The very first residue of this target, a methionine, lies in the binding site, alongside a hydrophobic patch and several acidic loops. The target is an archaeal YkgJ family cysteine cluster protein, possibly a single domain of it, and the binder is a 119-residue nanobody. All structures and binding effects here are computed estimates that experiments would have to confirm.

Target sequence: MILTFDDILRISSLGYDPNDFVIIDEYPRLRNVNGHCVFLDESTNSCLIYEHRPIGCKLYPLIYDPEKNTIKLDDFCPKRNEIPEEEIKRLKRVMVRLLRNIGIL

Starting nanobody: EVQLQESGGGLVQAGGSLRLSCAASGRTISTYAAGWFRQAPGKEREFVAEITPTGSYTYYADSVKGRFTISRDNAKNTVYLQMNSLKPEDTAVYYCAAKHFLYNVFRYWGQGTQVTVSS

A model of the two together, with the target as the first chain:
């Protein structure tokens, strides 16, 4: 999961140390543990920071293709056609903001 | 769409080594995190290893740490799994996988390659 600077600040303000949840590989990214997000509570199978999730967690089923520079709905999402057009437009605006924040756009 | 094809599986004696390859096509793999999963008969598919897009970080399941090494060669559009000190418990179908750009979810999967470790 690519993290924006705002994501890092917001999660840090909850009391988490960036060294425990951030790695750098071209972009800031969410750290994994044993193939899972570092914030996964395995006992409940839930996110420890659900209300403060990285912005990218809120954008699915919108996906970005870095080769074609395109934003589209993920064809693997069986409910992709049930999403209202207004919500798709809102998600696209959020995706564009994310891409600008990380320096792609 | 990225397409993934595993190779290098086979029959090997316990204590032996194999190197699996995952060739990507249709798109370059270099912008995607990649990983390996395995599934033994009658069991759920389990995580084996993951590598970040540039290869700067790797993650391993506890059961394979110290024995398996994930790597990538982005110039060849290929991901590898070096498997050493193989055990009968490592017998499974091994799947290559890649994540969506931006997201922490494996969405692209290969067909799998069989690895059989005999005692």

Residues are numbered sequentially along each chain, without an antibody numbering scheme. Every substitution was made in the binder and judged against the baseline, the best design up to that point.

## Design 1: Pro53→Asn

With Pro53→Asn in CDR2, predicted affinity held steady. Proline had rested against the target's Arg29, whereas asparagine only grazed that residue, Asp25 and Glu26. The baseline kept proline.

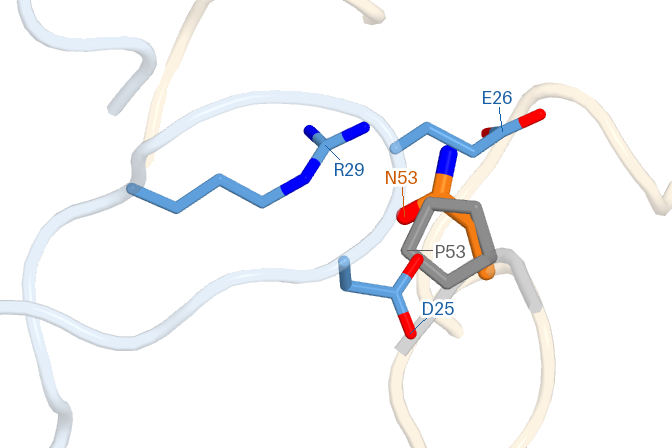
Pro53→Asn near the target's Asp25, Glu26 and Arg29, with the old side chain gray, the new one orange and target residues blue. Dashes in these pictures mark polar contacts in a single prediction; a bond that most other predictions lack is treated as absent in the text.

## Design 2: Tyr57→Val

The modelled effect of Tyr57→Val, also in CDR2, was neutral. Valine reached the target's Ile23 just as tyrosine had, suggesting that this contact did not need a ring. Tyrosine stayed.

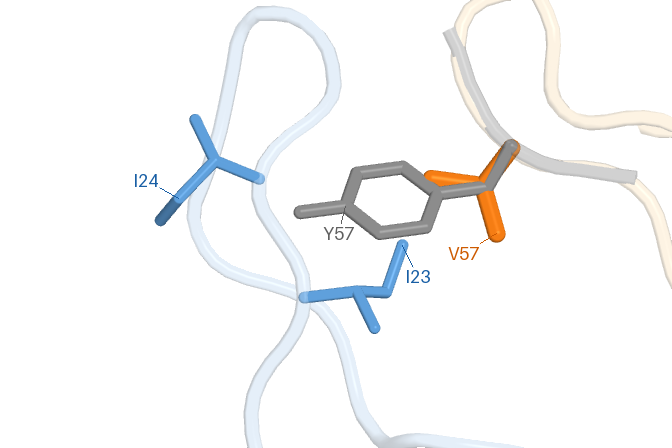
Tyr57→Val beside the target's Ile23 and Ile24.

## Design 3: Leu102→Trp

In CDR3, Leu102→Trp helped predicted binding. Leucine had packed against the target's Ile2, Met95, Leu98 and Leu99. Tryptophan gave up Ile2, including a backbone hydrogen bond, but kept the other three and added the target's Gly56, Ile63, Tyr64 and Ile102. The larger ring probably filled this hydrophobic pocket more completely, and it joined the baseline.

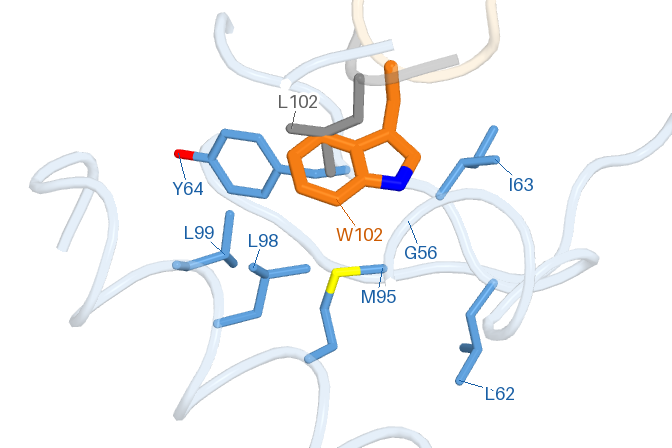
Leu102→Trp among the target's Gly56, Ile63, Tyr64, Met95, Leu98 and Leu99.

## Design 4: Tyr103→Lys

The computed interaction benefited from Tyr103→Lys in CDR3. Both side chains lay against the target's Tyr60, and the binder's Trp102 picked up the target's Met1. A positive charge may suit the acidic surroundings, but no salt bridge appeared, and the contacts left the gain largely unexplained. Lysine was carried forward.

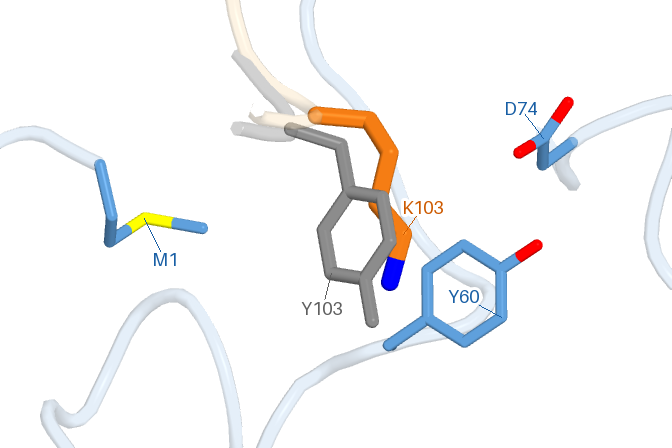
Tyr103→Lys with the target's Met1, Tyr60 and Asp74.

## Design 5: Phe101→Tyr and Lys103→Thr

When CDR3 carried both Phe101→Tyr and Lys103→Thr, predicted affinity fell. Phenylalanine had touched the target's Ile2, Tyr64, Pro66 and Ile104; tyrosine retained only Ile2 and Ile104. The short threonine, meanwhile, hardly reached the target's Tyr60. Either loss of packing could have been responsible, and neither substitution was kept.

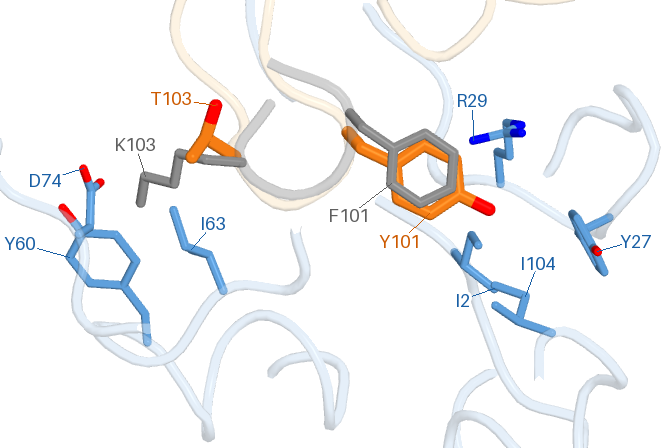
Phe101→Tyr and Lys103→Thr with the target's Ile2, Tyr60, Ile63 and Ile104.

## Design 6: Phe101→Asn

The effect of Phe101→Asn was a large reduction in predicted binding. Asparagine lost all four of phenylalanine's packing partners and merely brushed the target's Met1 and Arg29, while the neighboring binder residue, Trp102, also shed contacts. A small polar amide seems a poor replacement for a ring on this hydrophobic surface. Phenylalanine remained.

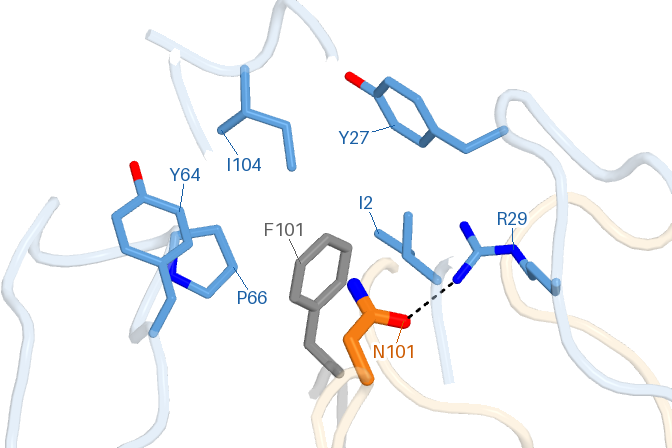
Phe101→Asn with the target's Ile2, Tyr64, Pro66 and Ile104.

## Design 7: Lys99→Gln

At the base of CDR3, Lys99→Gln improved modelled binding. Lysine had hydrogen-bonded to the backbone of the target's Gly35, and glutamine bonded to the target's Asn32 instead. The binder's Trp102 also gained a hydrogen bond to the target's Gly56 backbone. A shorter, neutral side chain may have seated the loop better, and this became the baseline.

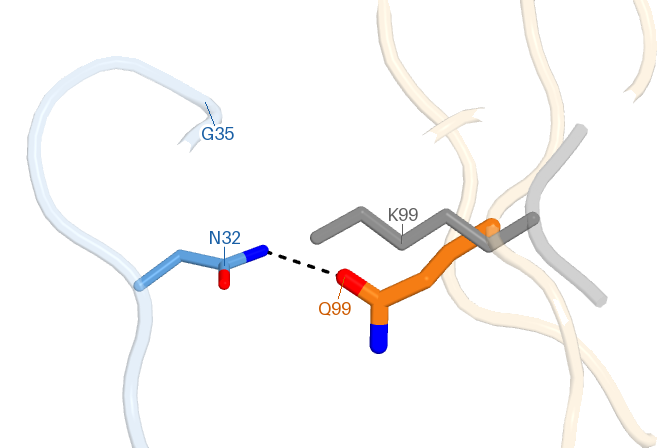
Lys99→Gln near the target's Asn32 and Gly35.

## Design 8: Tyr57→His

The predicted interaction was unaffected by Tyr57→His. Histidine preserved the packing against the target's Ile23, as valine had, and the binder's Ser56 formed a hydrogen bond to the target's Asp25. The baseline did not change.

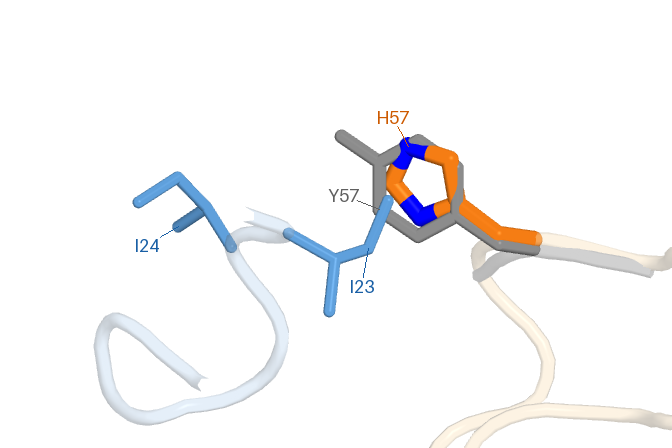
Tyr57→His beside the target's Ile23 and Ile24.

## Design 9: Phe101→Leu and Asn104→Trp

With Phe101→Leu and Asn104→Trp together in CDR3, expected affinity dropped sharply. Leucine gained a backbone hydrogen bond to the target's Met1 but kept only Ile2 of the ring's partners. Asparagine had hydrogen-bonded to the target's Asn32 and the backbones of Met1 and Leu30; tryptophan traded those bonds for packing on Met1, Cys57 and Tyr60. Both losses plausibly mattered, and the pair was discarded.

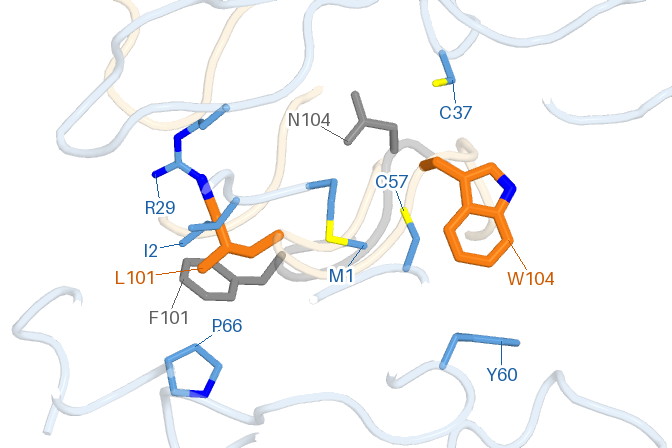
Phe101→Leu and Asn104→Trp with the target's Met1, Ile2, Cys57, Tyr60 and Pro66.

## Design 10: Thr31→Lys

In CDR1, the computed effect of Thr31→Lys was neutral. Threonine had only skimmed the target's Glu67. Lysine settled against the target's Pro66 without forming a salt bridge, so its charge apparently went unused. Threonine was retained.

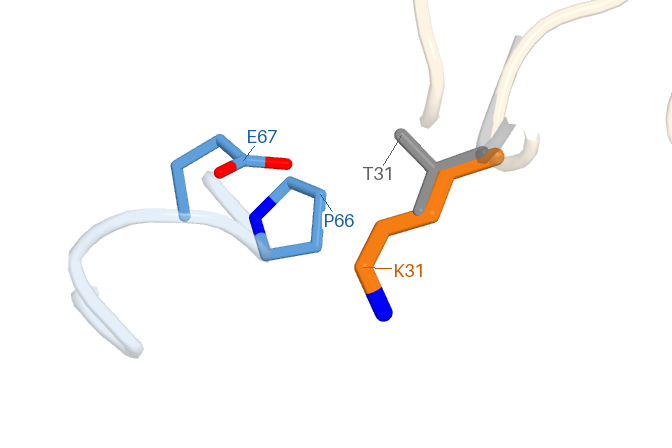
Thr31→Lys near the target's Pro66 and Glu67.

## Design 11: Thr54→Leu

For this nanobody, Thr54→Leu in CDR2 was predicted to be binding-neutral. Leucine lost the hydroxyl's hydrogen bond to the target's Asp25 but kept the backbone bond and the packing on Asp25 and Glu26. The binder's Ser56 gained bonds to Asp25, perhaps compensating. The baseline stood.

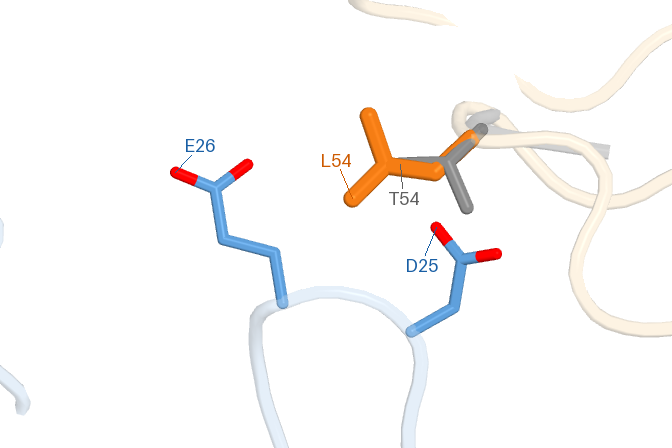
Thr54→Leu against the target's Asp25 and Glu26.

## Design 12: Asn104→Asp

The modelled interaction suffered with Asn104→Asp. Aspartate held on to the target's Met1 but lost the hydrogen bonds to Leu30 and Asn32 and the packing on Cys37. Although similar in shape to asparagine, it is charged and its side chain cannot donate hydrogen bonds, which likely broke up the network. Asparagine stayed.

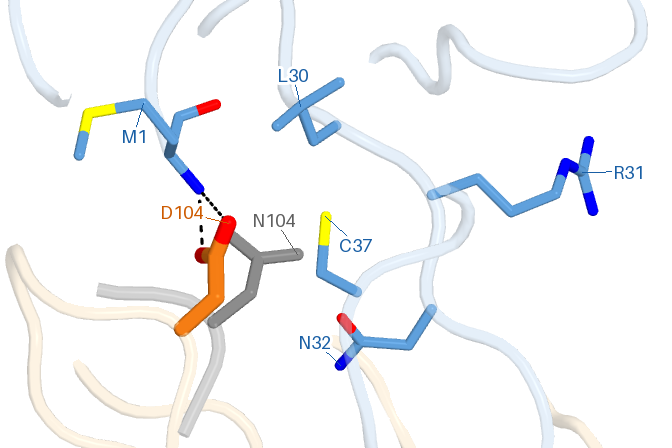
Asn104→Asp with the target's Met1, Leu30, Asn32 and Cys37.

## Design 13: Pro53→Met and Val105→Gly

Combining Pro53→Met in CDR2 with Val105→Gly in CDR3 raised predicted affinity. Proline had by now been packing only on the target's Asp25. Methionine extended across Asp25, Glu26 and Arg29, and its backbone, able to donate where proline's cannot, hydrogen-bonded to Asp25. Valine had made no steady contact, and glycine lay only loosely near the target's Asn32 and Gly35, though it may have relaxed the loop. Both entered the baseline, and their contributions could not be separated.

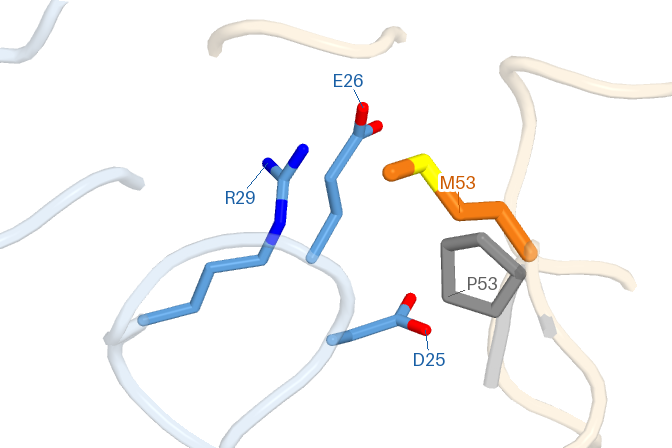
Pro53→Met with the target's Asp25, Glu26 and Arg29.

## Design 14: Thr28→Asn

The effect of Thr28→Asn in CDR1 on predicted binding was neutral. Packing against the target's Glu67 disappeared, but the backbone hydrogen bond to it survived, suggesting that the side chain mattered little. Threonine was kept.

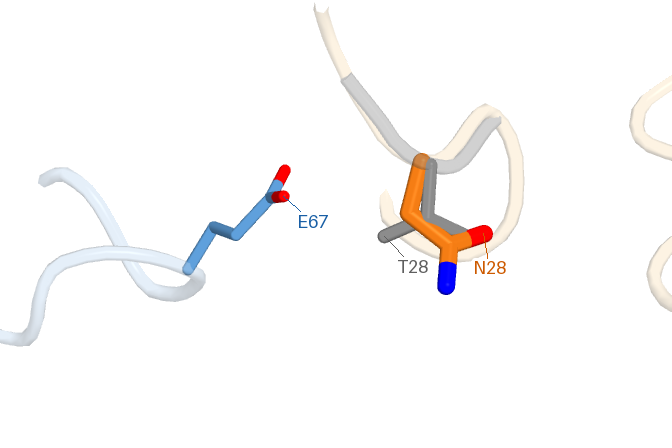
Thr28→Asn beside the target's Glu67.

## Design 15: Tyr57→Asn

Tyr57→Asn neither helped nor hindered computed binding. Tyrosine had covered the target's Ile23 and Ile24, while asparagine made only glancing contact with Ile24. Even this packing appeared dispensable, and the baseline carried on with tyrosine.

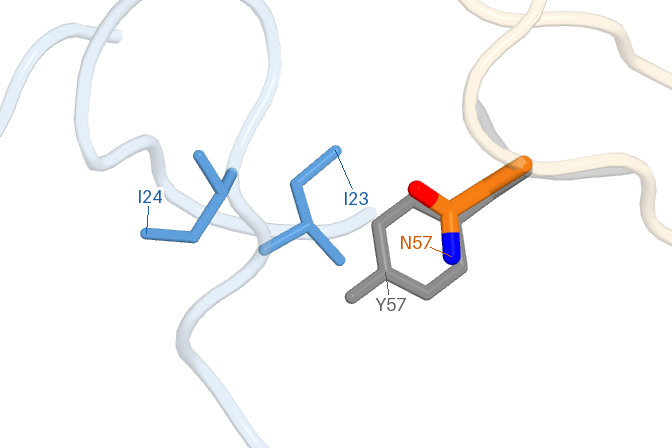
Tyr57→Asn near the target's Ile23 and Ile24.

## Design 16: Thr31→Leu and Phe101→Leu

The predicted interaction suffered badly with Thr31→Leu in CDR1 and Phe101→Leu in CDR3. At binder position 31, leucine kept the target's Pro66 and added Glu67. At position 101, leucine retained the target's Ile2 and Arg29 but lost Tyr27, Tyr64, Pro66 and Ile104. Given the earlier results, the missing ring was the likelier cause, although this pairing could not isolate it. Neither was adopted.

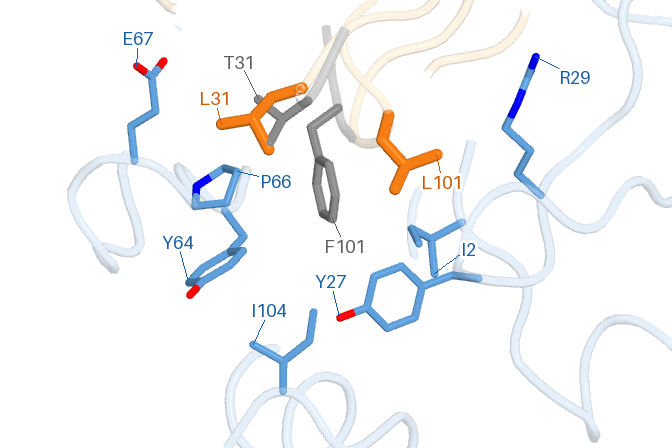
Thr31→Leu and Phe101→Leu with the target's Ile2, Tyr27, Arg29, Tyr64, Pro66, Glu67 and Ile104.

## Design 17: Ser56→Phe

With Ser56→Phe in CDR2, expected affinity stayed about level. Serine had hydrogen-bonded to the target's Asp25 and the Ile24 backbone, while phenylalanine found no lasting partner. Serine's bonds had come and gone between designs, so they may have contributed little. The baseline was unchanged.

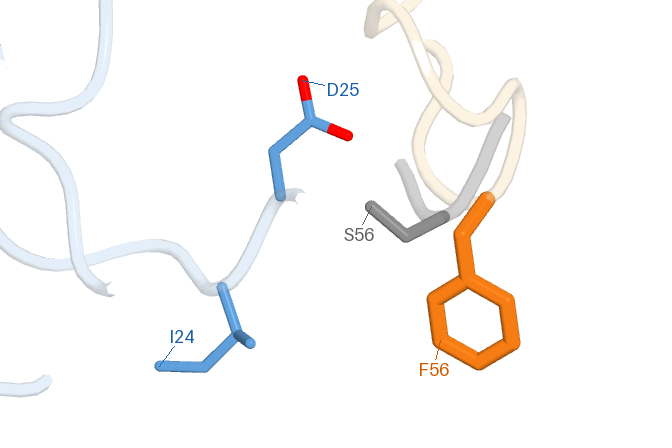
Ser56→Phe near the target's Ile24 and Asp25.

## What the target wants from a binder

The best design overall was design 13, carrying Pro53→Met, Lys99→Gln, Leu102→Trp, Tyr103→Lys and Val105→Gly. Its predicted binding was far better than the starting nanobody's, and its interface was modelled with confidence.

Final nanobody: EVQLQESGGGLVQAGGSLRLSCAASGRTISTYAAGWFRQAPGKEREFVAEITMTGSYTYYADSVKGRFTISRDNAKNTVYLQMNSLKPEDTAVYYCAAQHFWKNGFRYWGQGTQVTVSS

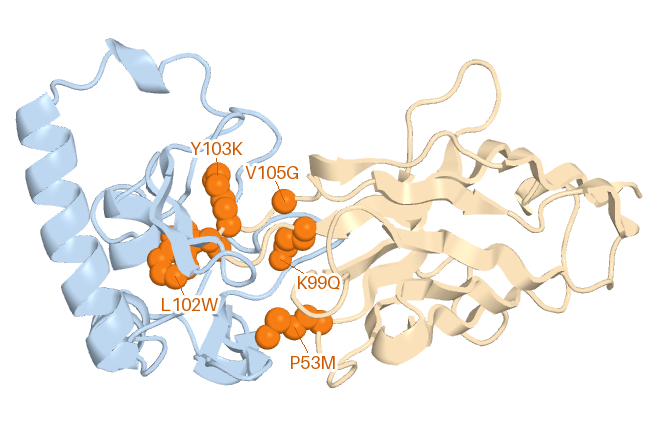
The final complex, with the target pale blue, the binder pale orange and side chains that differ from the start as orange spheres.

The predictions favor an interface built on two aromatic residues in CDR3: phenylalanine at binder position 101, against the target's Ile2, Tyr64, Pro66 and Ile104, and tryptophan at 102, in the pocket lined by the target's Ile63, Met95, Leu98 and Leu99. Around them, they favor neutral amides at binder positions 99 and 104, both bonding to the target's Asn32, and lysine at 103 against the target's Tyr60. Methionine at binder position 53 and glycine at 105 are favored as a pair.

Binder positions 28, 31, 54, 56 and 57 tolerated the single substitutions tried, with no predicted gain. The predictions argue most strongly against replacing the binder's Phe101, since every design that did so fared worse, and also against an acidic side chain at binder position 104.